# Substitutions in a nanobody against a Lactobacillus head-tail connector protein

The target is a head-tail connector protein from Lactobacillus, possibly a single domain of it, and the binder is a 120-residue nanobody. All structures and binding effects here are computed, not measured, and may be mistaken.

Target sequence: MTDSTGVTVDDLRDYLASDAPDEFLQRLIDEAEYDAHHIVGDDIPIERCRQNRDFNQAVRILADYDNASRGAQDSQAHAYPRSFLYRMNQCKWTLRRNADGSE

Starting nanobody: QVQLVESGGGLVQPGGSLRLSCAASGFTISSSSMSWVRQAPGEGFEWVSSISRDGTTKDGDSAKGRFTTSRDDAKNTLYLQMSNLQPEDTGVYYCATNRQYSRGLLLLSWGQGTQVTVSS

Residues are numbered sequentially along each chain, not by an antibody convention.

The starting design rests its CDR3 loop and part of its framework against a largely helical target surface. In CDR3, Y101 lies against the target's H78, Y80 and L85, R103 against R82, and L106 against I39. The backbones of L105 and L107 hydrogen-bond to target N89, and that of L107 also to K92. Framework residues F45, Y94 and W110 gather around target W93, while Q39 hydrogen-bonds to W93 and R97. Each step makes substitutions in the template, the best design so far, and is compared with it.

Step 1. Y101R+G104N+L108R lowers predicted affinity sharply. In the template, Y101 covers the target's H78, Y80 and L85, while G104 grazes L85 and L108 grazes K92. The variant has no reliable pose, so its contacts are unknown. Losing an aromatic ring and bringing arginine near a target lysine could both be costly. The template is unchanged.

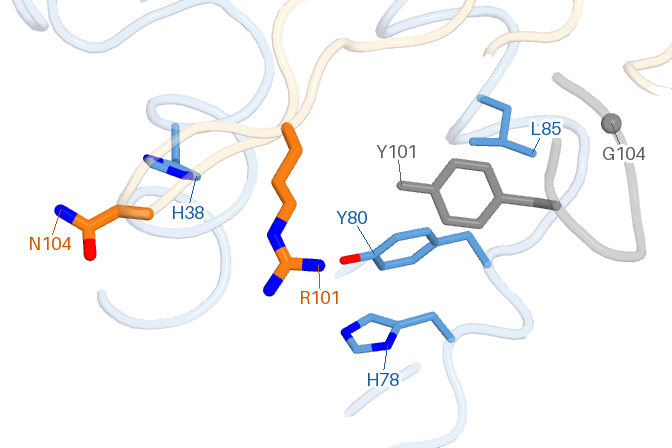
Y101R and G104N overlaid on the template's pose near target H38, H78, Y80 and L85, with old side chains gray, new ones orange and target residues blue. Dashes in these pictures mark polar contacts in a single prediction; some don't hold up in repeat predictions, and the text doesn't count them.

Step 2. Y101H+S102P is expected to hurt badly and is dropped. No dependable complex emerges. Histidine is smaller and more polar than the tyrosine that lies on target Y80 and L85. S102 only brushes target A79, but proline restricts the backbone and might distort the loop.

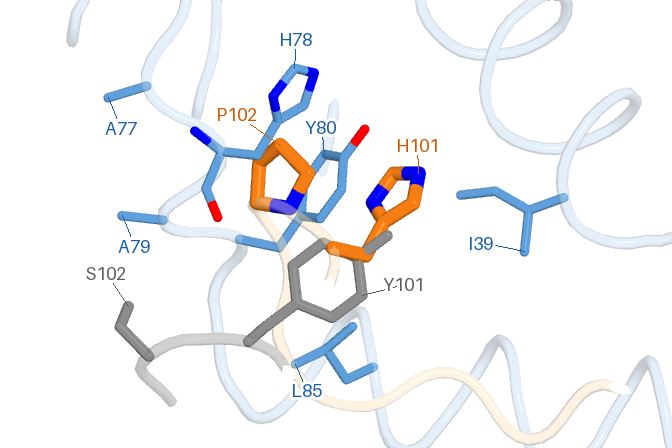
Y101H and S102P overlaid on the template's pose near target H78, A79, Y80 and L85.

Step 3. With R103E+L105I+L107V, predicted affinity rises, and this variant becomes the template. E103 lies against target R82 as the arginine did, but a pairing of like charges becomes one of opposite charges. I105 keeps the backbone hydrogen bond to target N89. V107 keeps the backbone bonds to N89 and K92 and still nestles against N89. The charge reversal is an attractive explanation, although the two β-branched residues may also favor an extended backbone suited to those bonds.

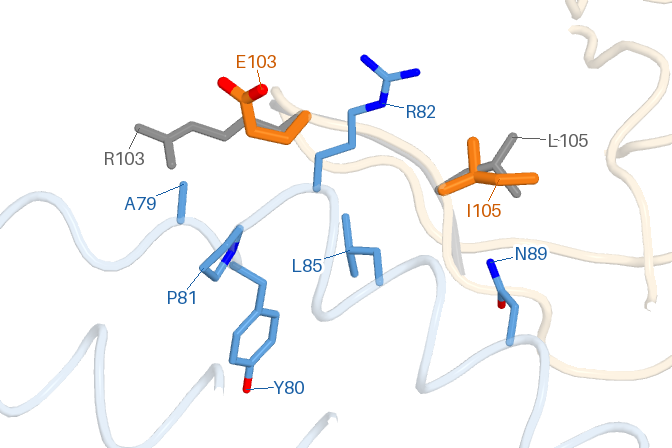
R103E and L105I beside target Y80, P81, R82, L85 and N89.

Step 4. L106F+L108W brings a large fall in predicted affinity and is discarded. The template's L106 rests on target I39, and L108 has only marginal contact with K92. Both replacements remain hydrophobic, yet the variant cannot be placed with confidence. The rings may be too bulky to sit on either side of V107 without disturbing its backbone bonds.

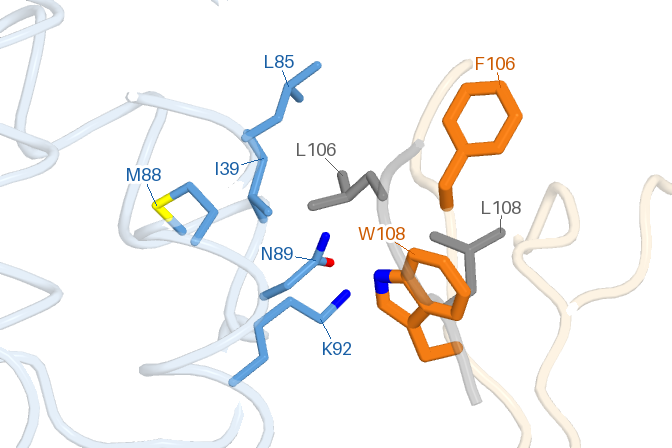
L106F and L108W overlaid on the template's pose near target I39, L85, M88 and K92.

Step 5. Y101R+E103F+L108T is expected to hurt severely, so the template stands. The binding mode becomes uncertain. The variant gives up both the tyrosine against target Y80 and L85 and the negative charge beside R82, and it shortens the side chain near K92. Like step 1, it puts a charged arginine on a largely nonpolar patch.

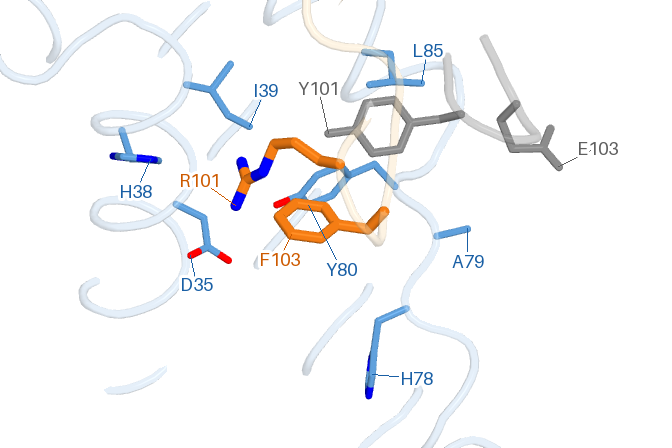
Y101R and E103F overlaid on the template's pose near target H78, A79, Y80 and L85.

Step 6. Predicted affinity drops steeply with E103Q+G104L, which is not kept. No trustworthy pose is found. Glutamine preserves glutamate's shape beside target R82 but removes its charge. Leucine adds bulk where glycine passes close to target L85, so it may crowd that residue or prevent a turn that glycine allows.

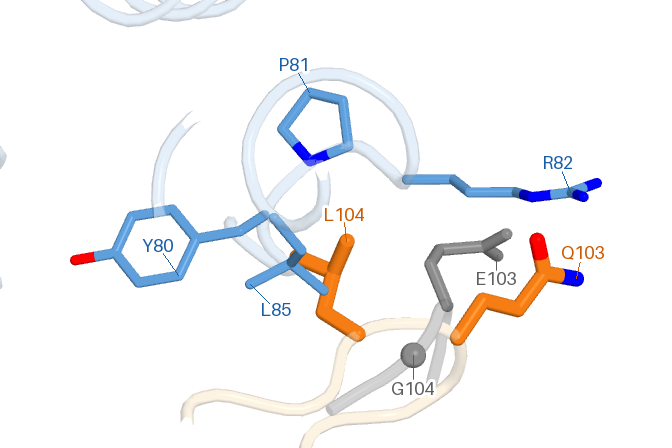
E103Q and G104L overlaid on the template's pose near target Y80, P81, R82 and L85.

Step 7. E103R+V107A is also expected to hurt greatly and is set aside. Its pose is unresolved. Arginine restores the like charges at target R82, but the starting design accommodated that pairing, so suspicion also falls on the alanine. It can in principle make the same backbone bonds as valine, yet offers less side chain to target N89 and less preference for an extended conformation.

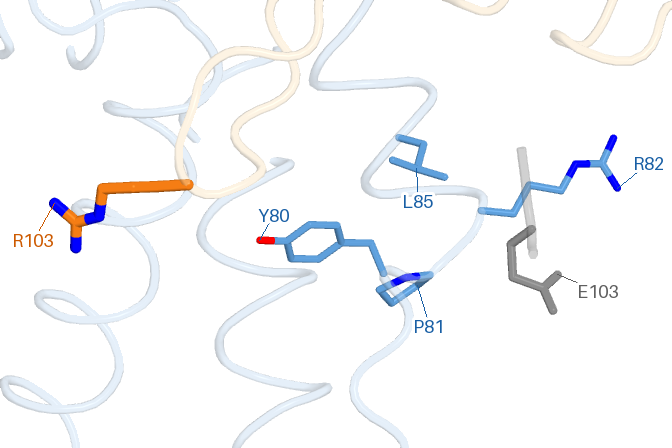
E103R overlaid on the template's pose near target Y80, P81, R82 and L85.

Step 8. Y101L+G104S+I105V reduces predicted affinity by a wide margin, leaving the template in place. No reliable new contacts can be read. I105 bonds to target N89 through its backbone, so valine looks a mild change. Likelier causes are the lost ring against target Y80 and the loss of glycine next to L85, where even serine restricts the backbone.

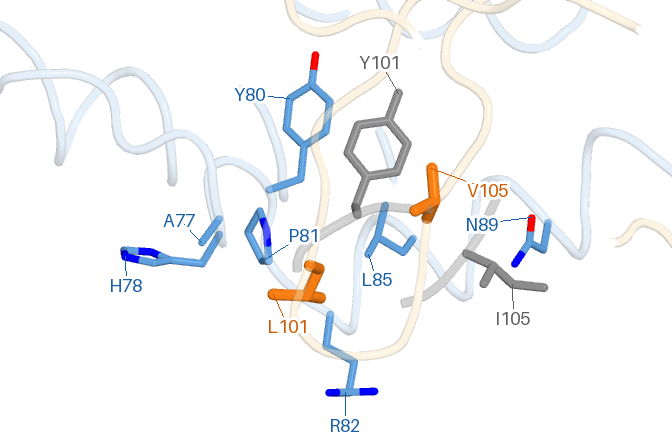
Y101L and I105V beside target H78, Y80, L85 and N89.

Step 9. G104E+L106Y is expected to do substantial harm and is rejected. The variant finds no convincing position on the target. Glutamate introduces a charge beside nonpolar target L85, and tyrosine puts a large ring with a hydroxyl where leucine meets target I39. Either could push the loop away.

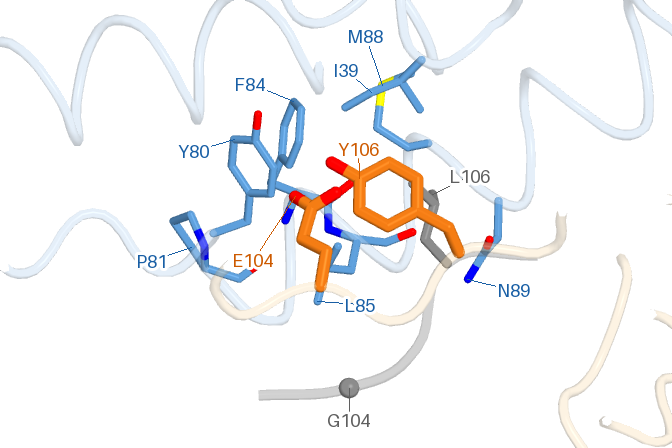
G104E and L106Y overlaid on the template's pose near target I39, F84, L85 and M88.

Step 10. For Y101V+S102T+L106F, predicted affinity falls far below the template's, and nothing is carried forward. Again the pose is uncertain. Valine probably cannot span target Y80 and L85 as tyrosine does, and threonine adds a branch near A79. Phenylalanine at target I39 repeats a substitution from step 4, adding to the suspicion that a ring fits poorly there.

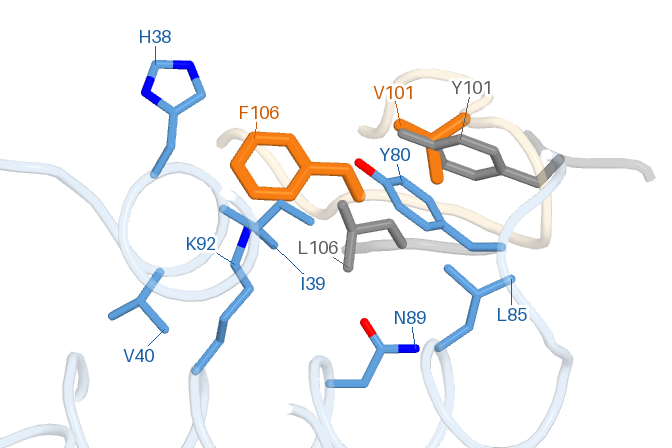
Y101V and L106F overlaid on the template's pose near target I39, Y80, L85 and K92.

Step 11. S102G+E103N+V107F is expected to hurt considerably and is not adopted. Here the new contacts can be read. G102 loses the slight touch on target A79, N103 still lies against R82, and F107 keeps both the packing on N89 and the backbone bonds to N89 and K92. These small differences do not explain so large a loss. The missing negative charge and a more flexible loop are possible causes.

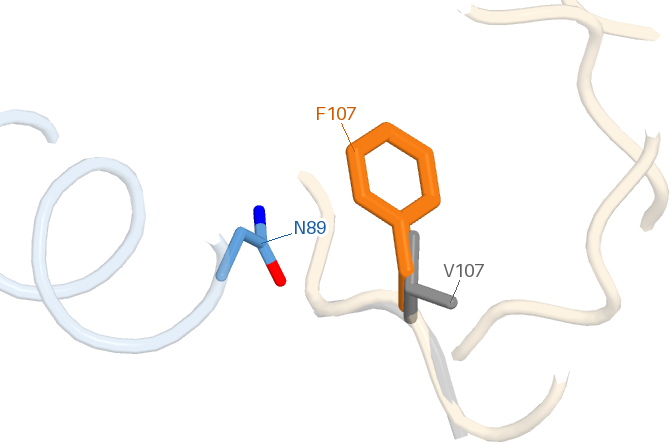
V107F beside target N89.

Step 12. E103D+I105F+L106P sends predicted affinity sharply down, and the template is retained. No pose is dependable. Aspartate keeps the charge near target R82 with a shorter reach, and phenylalanine enlarges a residue that bonds to N89. Proline removes the leucine from target I39 and constrains the backbone between the hydrogen-bonding residues 105 and 107, making it a strong suspect.

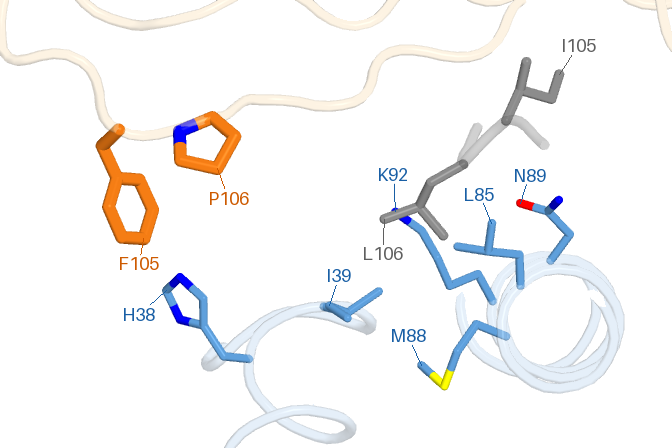
I105F and L106P overlaid on the template's pose near target I39, L85, N89 and K92.

Step 13. S102D+G104K+L106N is expected to hurt heavily and goes no further. The complex cannot be modelled with confidence. Aspartate changes only a glancing contact with target A79, but lysine and asparagine bring charged or polar groups to target L85 and I39. Such groups pay to shed water and would gain little from these hydrocarbon side chains.

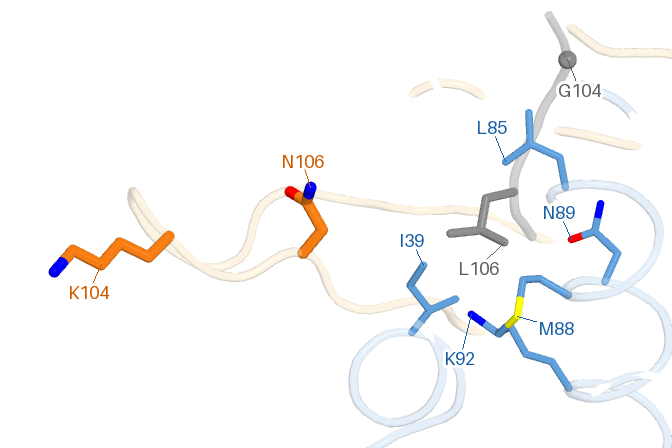
G104K and L106N overlaid on the template's pose near target I39, L85, M88 and K92.

Step 14. With Y101E+V107D, predicted affinity falls a long way, so the template remains. The variant has no settled pose. One carboxylate replaces the ring on target Y80 and L85, and another replaces the valine on N89. Although the target carries positive charges nearby, negative charge seems a poor exchange for packing at these positions.

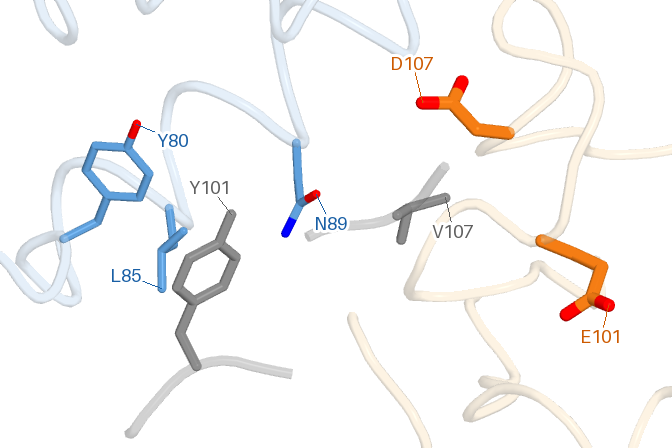
Y101E and V107D overlaid on the template's pose near target Y80, L85 and N89.

Step 15. I105T+L106F is expected to hurt markedly and is discarded. Its placement is unreliable. Threonine keeps the branching of isoleucine at the residue bonded to target N89, though it is more polar. Phenylalanine in place of the leucine on target I39 has now accompanied a large loss with three different sets of partners, which points to the ring without isolating it.

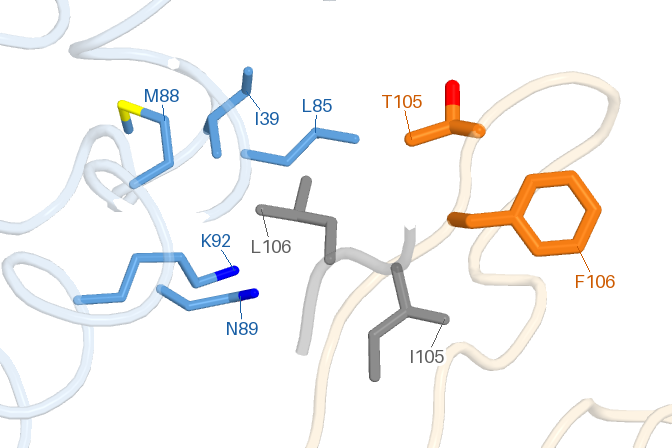
I105T and L106F overlaid on the template's pose near target I39, L85, M88 and N89.

Step 16. N98S+L106I is expected to help and gives a new template. Residue 98 has no steady target contact before or after. Where L106 rested on target I39, I106 also meets L85, M88 and K92. An aliphatic side chain of the same size, branched closer to the backbone, appears to fit this hollow better. That is the visible change, but S98 could contribute by shaping the loop.

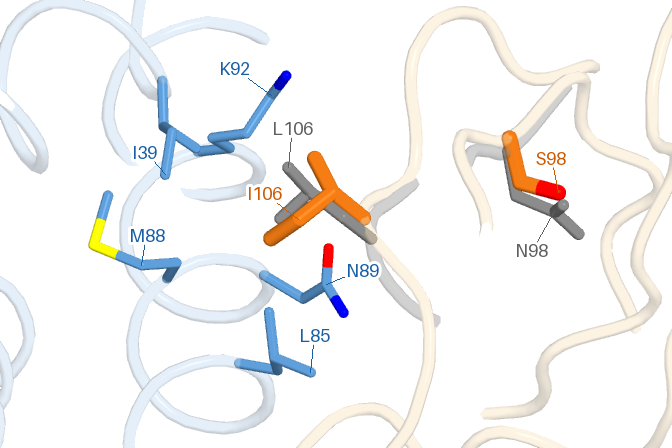
N98S and L106I, with target I39, L85, M88, N89 and K92.

Step 17. S33A+S102E raises predicted affinity, and both substitutions join the template. Residue 33, in CDR1, stays out of steady contact with the target, and E102 only brushes target A79, as serine did. The contacts therefore do not account for the gain. Longer-range attraction to target R82 is conceivable, but aspartate at 102 accompanied a loss in step 13, where other substitutions may have masked any benefit.

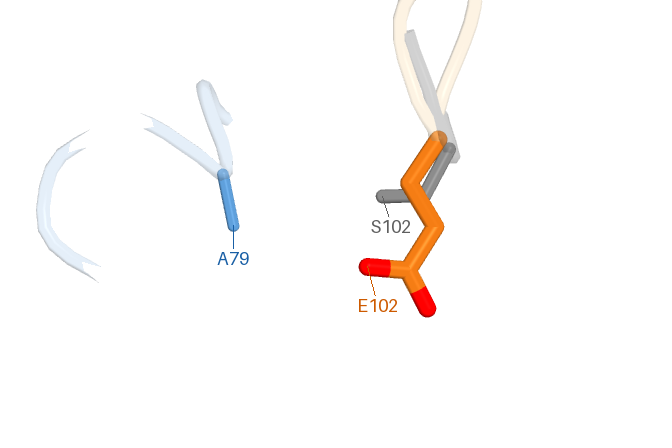
S102E beside target A79.

Step 18. Y101L+G104F is expected to hurt a great deal, and the template is kept. No credible pose results. The pair removes the ring from target Y80 and L85 and adds one where glycine skirts L85. As in step 8, a hydrophobic residue at 101 is not enough when the glycine is also replaced.

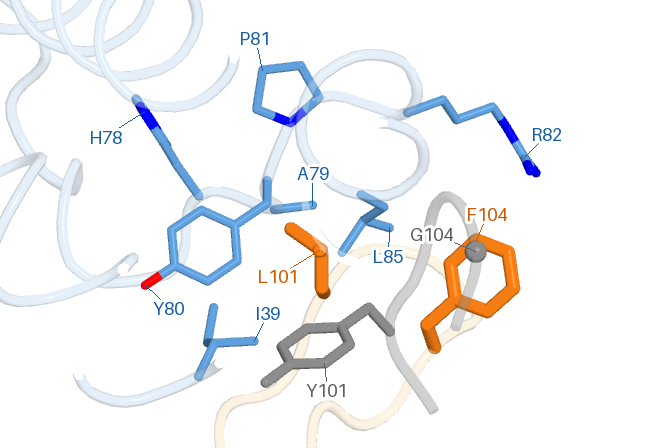
Y101L and G104F beside target H78, Y80, R82 and L85.

The best design is the template from step 17, which carries S33A+N98S+S102E+R103E+L105I+L106I+L107V. Its predicted affinity is far above that of the starting design, and its interface is modelled with confidence.

Final nanobody: QVQLVESGGGLVQPGGSLRLSCAASGFTISSSAMSWVRQAPGEGFEWVSSISRDGTTKDGDSAKGRFTTSRDDAKNTLYLQMSNLQPEDTGVYYCATSRQYEEGIIVLSWGQGTQVTVSS

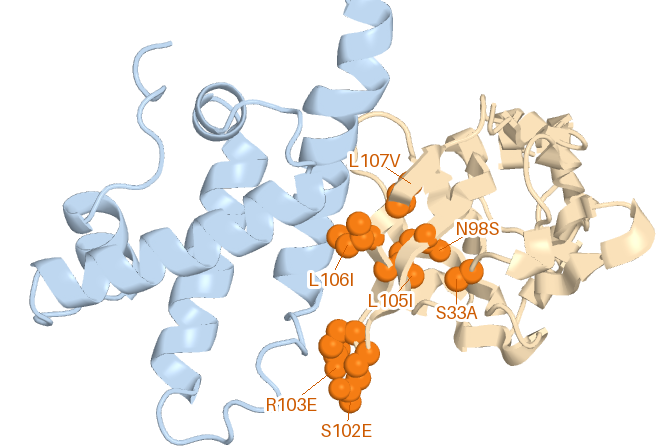
The whole final complex, with the target pale blue, the binder pale orange and side chains that differ from the start as orange spheres.

The predictions favor a binder that covers this target's nonpolar patch with closely fitting side chains. In CDR3, that means tyrosine at 101 against target Y80 and L85, glycine at 104, and isoleucine at 106 among target I39, L85, M88 and K92. Aliphatic residues at 105 and 107, here isoleucine and valine, present the backbone to target N89 and, from 107, to K92. Target R82 appears to suit acidic partners, forming salt bridges with binder E103 and D61 in the final model. The framework completes the interface: F45, Y94 and W110 surround target W93, and backbone hydrogen bonds link F45 to target Q90 and G111 to target R97.

The predictions disfavor variants that replace Y101, G104 or L108, or that put an aromatic, polar or proline residue at 106. Every such variant also carries other substitutions, so these are recurring patterns and not isolated effects. The favored changes are modest adjustments of aliphatic shape and glutamate near target R82, with the loop's backbone hydrogen bonds preserved.